The target was the bacterial polymerase nucleotidyl transferase domain-containing protein.

Target sequence: MSIADIKNKLRPLFEAYGIIYAGVFGSVSRGEDLPDSDVDILVRLGKPMGMFSYMRLVHAIEDLLGRRVDMVTEKGLSKFVRPYVMPELKTIYERVMDVPILKTHLIKLNKISLTTK

Starting antibody Fv, numbered sequentially along each chain: VH: EVQLQESGPSLVKPSQTLSLTCSVTGDSITRGFWSWIRKFPGNKLEYMGYIDFAGLTYYHPSLKSRISITRDTSKNQYYLQLNSVTTEDTATYYCASPNRDVWGAGTTVTVSS VL: DIVLTQSPATLSVTPGDSVSLSCRASQSIDKRLHWYQQKSHESPRLLIKYASVSMSGIPSRFSGSGSGTDFTLSINSVETEDFGMYFCQQSKTESATFGGGTKLEIK

Folding the sequences together gives this model.
């Protein structure tokens, strides 16, 4: 499965769900995947997403690709795993920002709880 | 392989706080969504809420004034606190990762004088 | 709030019978309806997601259908391991309402 095929199939879906970045990593990114390999996708969400919307997005991606998908958010990537993911990350979707970064930042703060443990 | 295990008291008195722990192995609780669900006598299920990868919580509206879900990422555990319990909170409590369809074995909590 | 009404409450059958379990939503949920099985002393297990998509490893005798407000779980030729509780659950809203369940029991 090629990165170009994934990119073409998933772009409308990422737009519909308001995703601001998506990249492929793992065996698919390295060209080492088997037909039954999972597709590893890292995403950055543009706004908070509820659990069932997130799960529905994963399901829709799996439907389009015919493959199991392991989708992870940037915040879900541990500091121990990040050094191995980021070098092989291949961008499949990135939304062009036409809004000043400060305005975008304020929108994110309104939608995201900063309390974590 | 992801596994979840509930722990906590089996008996709580009315007006007290019910506190439960879910211990997670096989994945980090910073990945995905981590839920609490309960089953009442009579086999009715209620989705109580969840904590997400960023620590943001969702609570069922009927519980919002009484429920708190928190986590400790260093222990890979997340927690349920339900304040001011009554006998109607008697149930089997499950922690779950719905996106993986993985559930704990459940723990039965009785609220009784 | 979305109410899911399951019927019948109890279904008594002999192994080998084919059965249908009903779930009705108080408003349209499109296909955002999921079916769980819970056997005695076990945790729930997801059988069918999005009305009709079988989970990996689920026997082919289980199938789901419906859209909008009316949904059906069908079990073709019930086996002894199928007895237990069956719940529908909606995912249109984050409240994730469950139905009241159908108990499938041996006649």

All structures and binding outcomes described here were computed predictions, not measurements.

Relative to the starting design, heavy-chain P98→Y was predicted to strongly disfavor complex formation. In CDR-H3, the proline had rested against target M51, and the tyrosine reached target F52 and M55 as well. Other contacts appeared, including a salt bridge from heavy-chain R100 to target D70, while light-chain Y50 traded its hydrogen bond to the target R56 backbone for one to target H59. The added contacts did not explain the decline, though proline's rigidity may have mattered to the loop. The starting design remained the incumbent.

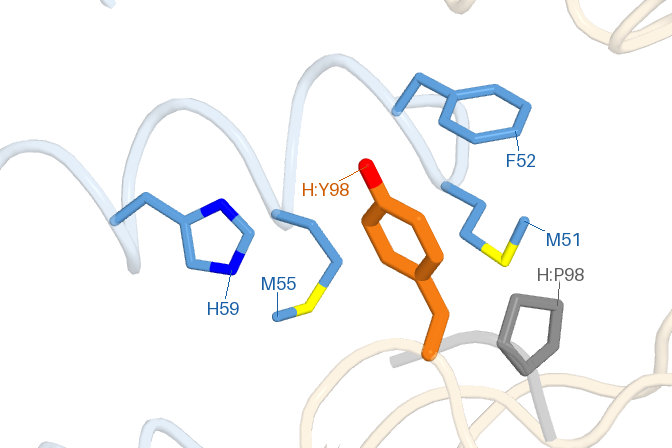
Heavy-chain P98→Y, with the old side chain in gray, the new one in orange, and target M51, F52, M55 and H59 in blue. Throughout, dashed lines are the polar contacts of just the one model drawn; the text counts only contacts that most of the models share.

The bottom line on heavy-chain Y50→I / light-chain E94→F was far poorer predicted binding. The CDR-H2 tyrosine had hydrogen-bonded to the backbone of target M51, and the CDR-L3 glutamate to that of target M51 and F52. Neither new side chain could form such bonds, and the variant could not be placed reliably on the target. The effects of the two edits could not be separated.

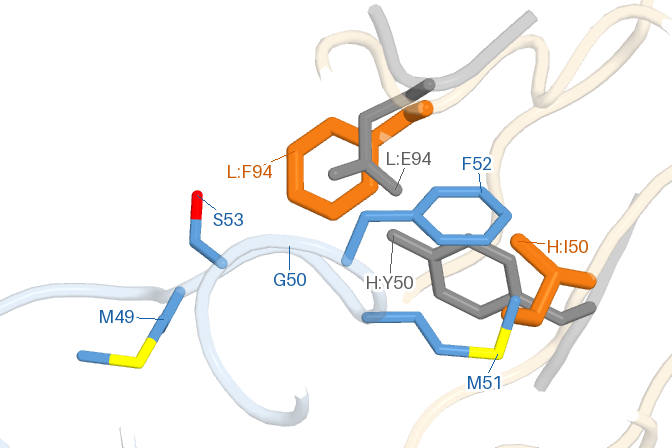
Heavy-chain Y50→I / light-chain E94→F, overlaid on the earlier pose near target G50, M51, F52 and S53.

For light-chain R32→H, predicted affinity improved over the incumbent. The CDR-L1 arginine had lain against target R56, bringing two positive charges close together. Histidine, mostly uncharged at neutral pH, kept the contact and probably relieved the repulsion. Light-chain Y50 also gained a hydrogen bond to the backbone of target M55. This variant became the incumbent.

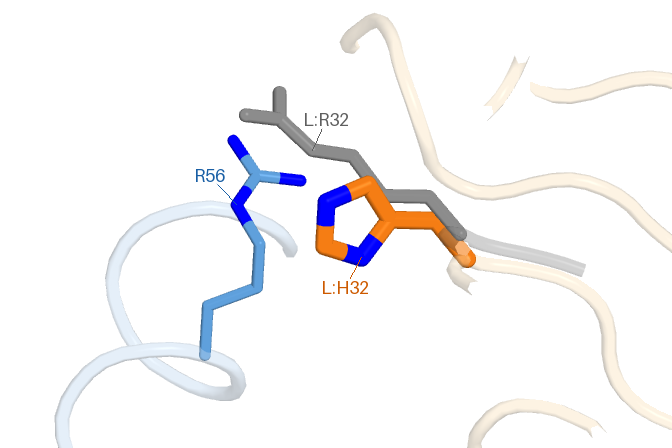
Light-chain R32→H beside target R56.

On that background, light-chain Y50→L sharply lowered predicted binding. The CDR-L2 tyrosine had leaned on target R56 and H59 while hydrogen-bonding to the target M55 backbone. Leucine retained only the H59 contact, suggesting that a shorter, purely hydrophobic side chain could not replace the ring and its hydroxyl.

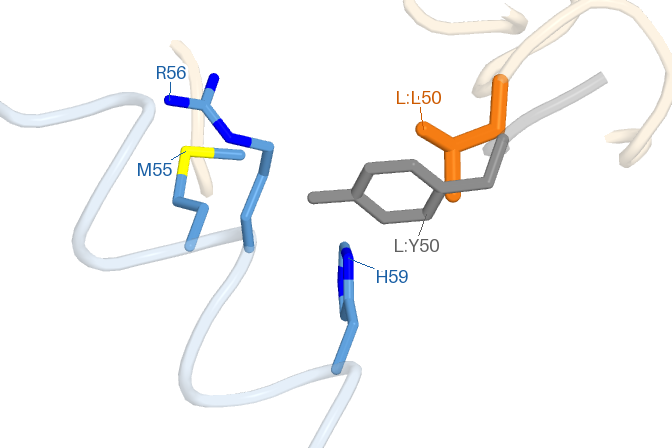
Light-chain Y50→L with target M55, R56 and H59.

Compared with the incumbent, heavy-chain Y50→V was predicted to make complex formation much less favorable. The tyrosine had covered target G50 and M51 and bonded to the M51 backbone, whereas the valine variant had no dependable binding geometry. Valine probably lacked both the reach and the polar tip needed here. Replacing this tyrosine could therefore be costly even with light-chain E94 intact.

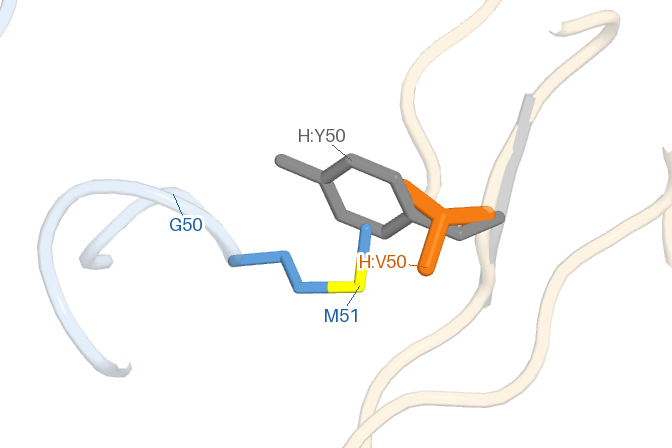
Heavy-chain Y50→V, superimposed on the earlier pose beside target G50 and M51.

The net result of heavy-chain P98→S was much poorer modelled binding. Serine touched target M55 in place of M51. Heavy-chain R100 gained contact with target F52, but heavy-chain L56 left target P48, and the hydrogen bond from light-chain Y50 again moved from the target backbone to H59. With both a large and a small replacement faring badly, proline's constraint on the loop looked more important than size.

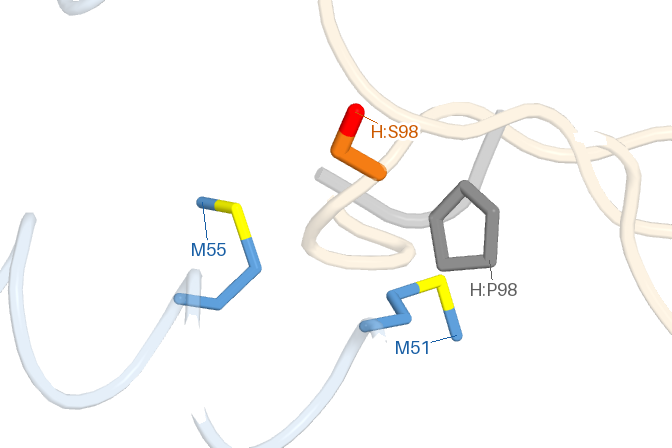
Heavy-chain P98→S with target M51 and M55.

For heavy-chain S35→D / F53→I, computed affinity declined steeply from the incumbent. Heavy-chain S35, in CDR-H1, had only grazed target M51, while F53, in CDR-H2, had sat against target L45 and T73. The variant's placement was too uncertain to assign new contacts. Burying a charge near a methionine may have been costly, but neither edit was tested alone.

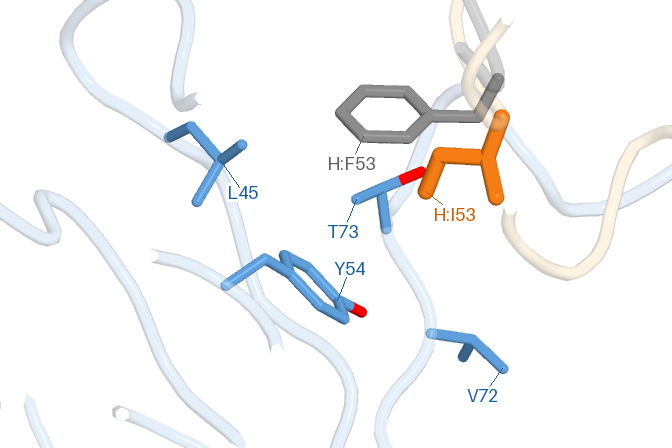
Heavy-chain F53→I, overlaid on the earlier pose with target L45, Y54, V72 and T73.

Heavy-chain S35→L lowered predicted binding. Leucine made fuller contact with target M51 than serine had, but heavy-chain Y50 lost its contact with target G50. The extra bulk may have disturbed a more useful neighbor.

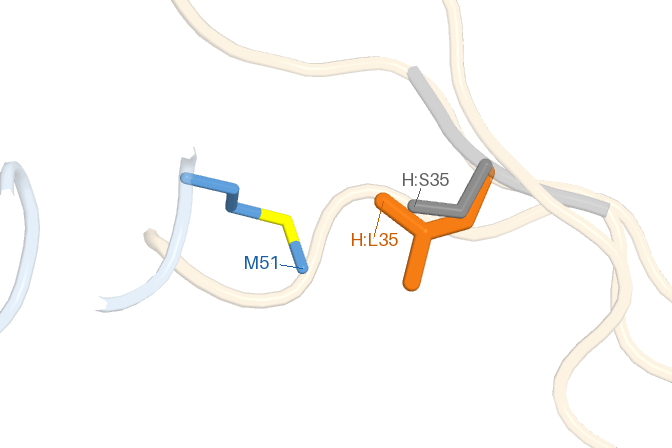
Heavy-chain S35→L next to target M51.

Relative to the incumbent, light-chain Y50→D was expected to strongly disfavor the complex. Aspartate held no consistent contact with the target, giving up the tyrosine's interactions with M55, R56 and H59. Heavy-chain F53 picked up target Y54, but heavy-chain Y47 and Y50 lost target F52 and G50, respectively, and light-chain E94 lost a hydrogen bond to the target S53 backbone. As with leucine, the missing ring and hydroxyl were the likely cause, and a negative charge near target R56 did not compensate.

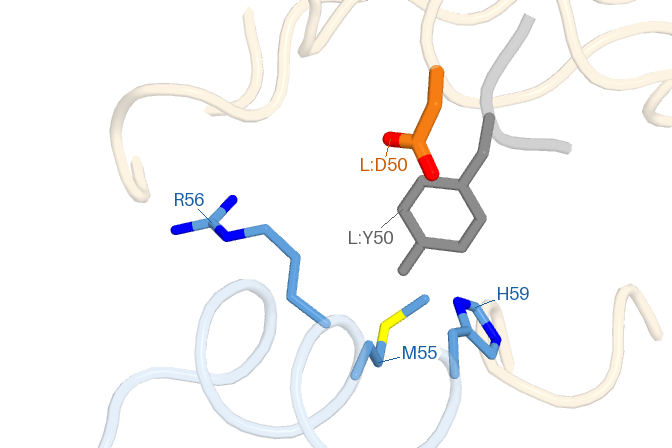
Light-chain Y50→D with target M55, R56 and H59.

Heavy-chain Y50→R / light-chain S91→N came out with far poorer predicted binding. The tyrosine had engaged target G50 and M51, and the CDR-L3 serine had touched target F52 and bonded through its own backbone to target R56. No trustworthy arrangement emerged for the variant. A flexible, charged arginine seemed a poor substitute for the ring, although the pair alone could not show which edit mattered more.

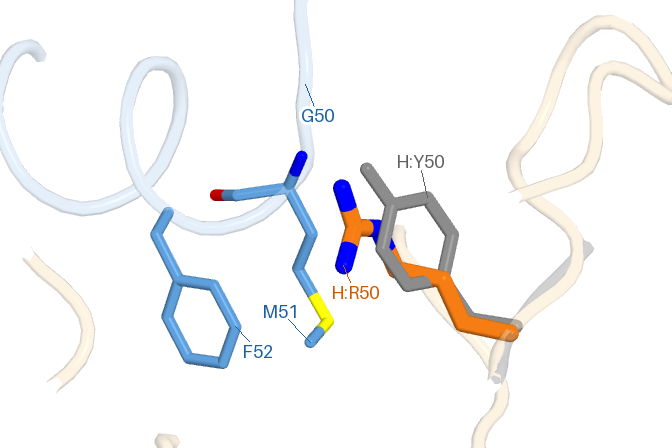
Heavy-chain Y50→R, superimposed on the earlier pose near target G50, M51 and F52.

With heavy-chain F33→N, predicted affinity fell far below that of the incumbent. This CDR-H1 phenylalanine had nestled against target G50, M51 and Y54, and without it the antibody's position was uncertain. A small polar amide was probably unable to cover that largely nonpolar patch.

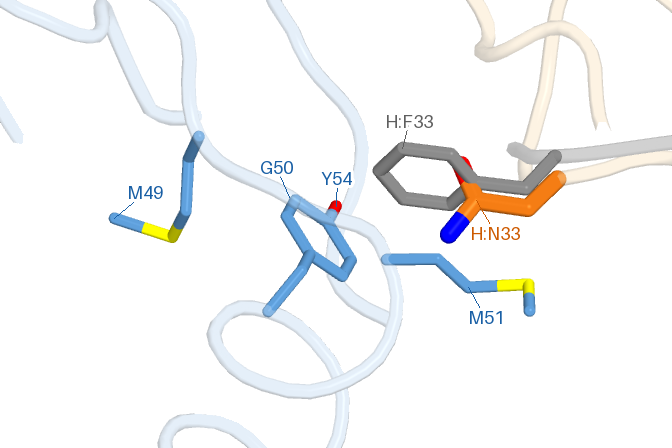
Heavy-chain F33→N, overlaid on the earlier pose with target M49, G50, M51 and Y54.

On its own, light-chain S91→N reduced modelled binding. Asparagine preserved both the contact with target F52 and the backbone-mediated bond to target R56, so its own contacts did not explain the decline. Light-chain Y50, however, lost its bond to the target M55 backbone, perhaps because the larger residue shifted the local fit. The drop was milder than for the earlier pair, suggesting that heavy-chain Y50→R had added harm of its own.

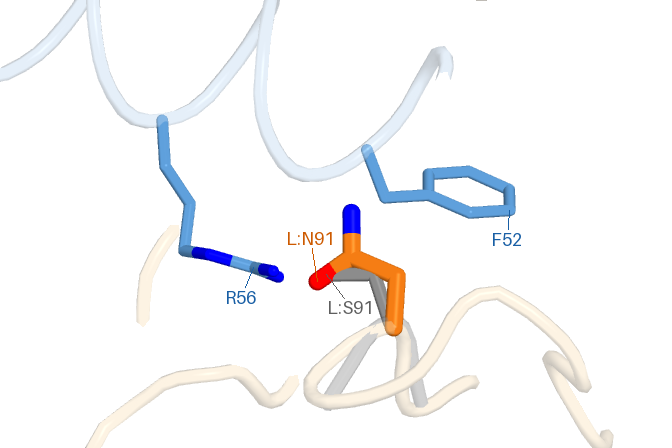
Light-chain S91→N with target F52 and R56.

Against the incumbent, heavy-chain R31→K / Y50→Q was predicted to greatly disfavor complex formation. The CDR-H1 arginine had formed a salt bridge with target D70, and the tyrosine had held target G50 and M51. Lysine kept the charge and glutamine could still hydrogen-bond, yet no well-defined complex resulted. This matched the other variants lacking heavy-chain Y50, though a contribution from the lysine could not be excluded.

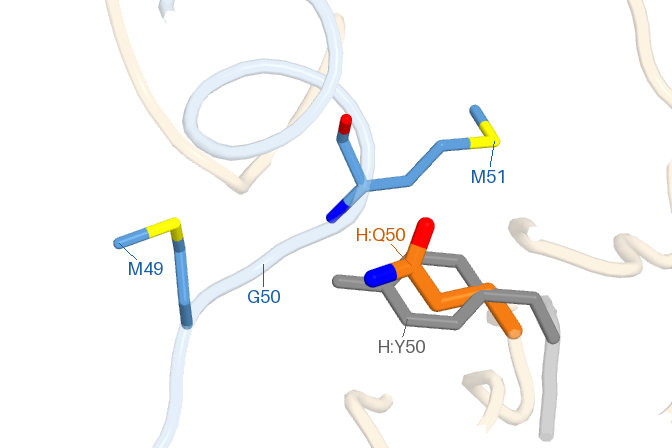
Heavy-chain Y50→Q near target M49, G50 and M51.

The bottom line on heavy-chain F53→P was improved predicted binding. Phenylalanine had pressed against target L45 and T73, whereas proline only brushed target T73, K75 and G76. Meanwhile, heavy-chain R31 gained contact with target V72. Proline's own light contacts did not account for the gain, but it may have steadied CDR-H2 or left room for CDR-H1 to settle closer. This variant, still carrying light-chain R32→H, became the incumbent.

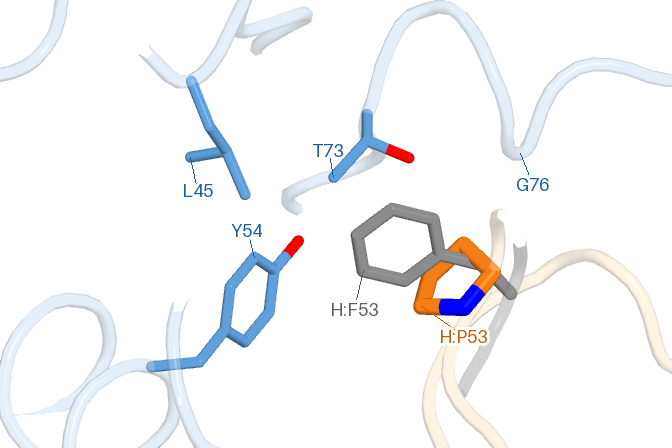
Heavy-chain F53→P with target L45, Y54, T73 and G76.

Heavy-chain S28→G / G32→R raised predicted binding. Both edits lay in CDR-H1. Position 28 gave up a marginal contact with target S78, while position 32, previously without a stable partner, formed a salt bridge with target D70 alongside heavy-chain R31. The new charge pair was a plausible source of the gain, but glycine might also have helped the loop adjust, and neither edit was isolated. Both were carried forward.

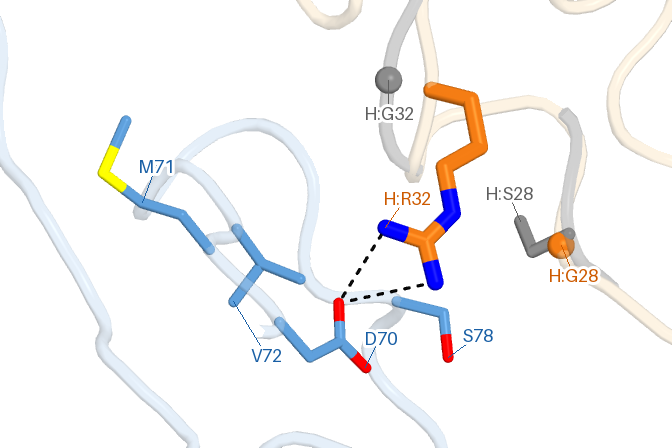
Heavy-chain S28→G / G32→R with target D70, M71, V72 and S78.

The best design overall combined light-chain R32→H with heavy-chain S28→G / G32→R / F53→P. It was predicted to bind far better than the starting design, and its interface was modelled with confidence.

Final sequence: VH: EVQLQESGPSLVKPSQTLSLTCSVTGDGITRRFWSWIRKFPGNKLEYMGYIDPAGLTYYHPSLKSRISITRDTSKNQYYLQLNSVTTEDTATYYCASPNRDVWGAGTTVTVSS VL: DIVLTQSPATLSVTPGDSVSLSCRASQSIDKHLHWYQQKSHESPRLLIKYASVSMSGIPSRFSGSGSGTDFTLSINSVETEDFGMYFCQQSKTESATFGGGTKLEIK

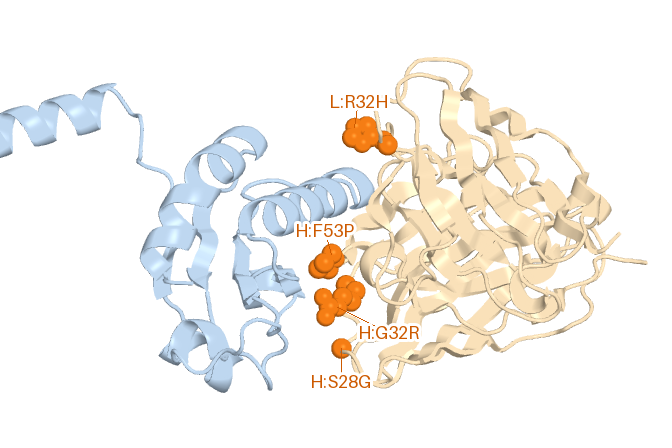
The whole final complex, with the target in pale blue, the binder in pale orange and the side chains that differ from the start as orange spheres.

Taken together, the predictions favored aromatic and nonpolar packing around target G50, M51, F52, Y54 and M55, supplied largely by heavy-chain F33, Y47, Y50 and P98. They favored tyrosine at position 50 of both chains, each combining ring packing with hydrogen bonding to the target backbone. They also preferred proline at heavy-chain 53 and 98, and small serines at heavy-chain 35 and light-chain 91. Around this core, the favored design set a mostly neutral light-chain H32 against target R56 and heavy-chain R31 and R32 against target D70. It also kept light-chain E94 bonded to the target M51–S53 backbone and light-chain K49 paired with target E62, though neither was tested alone. The changes to avoid, by these predictions, were replacing either Y50 or heavy-chain F33 with a nonaromatic residue, removing heavy-chain P98, enlarging the two serines, and placing a positive charge beside target R56.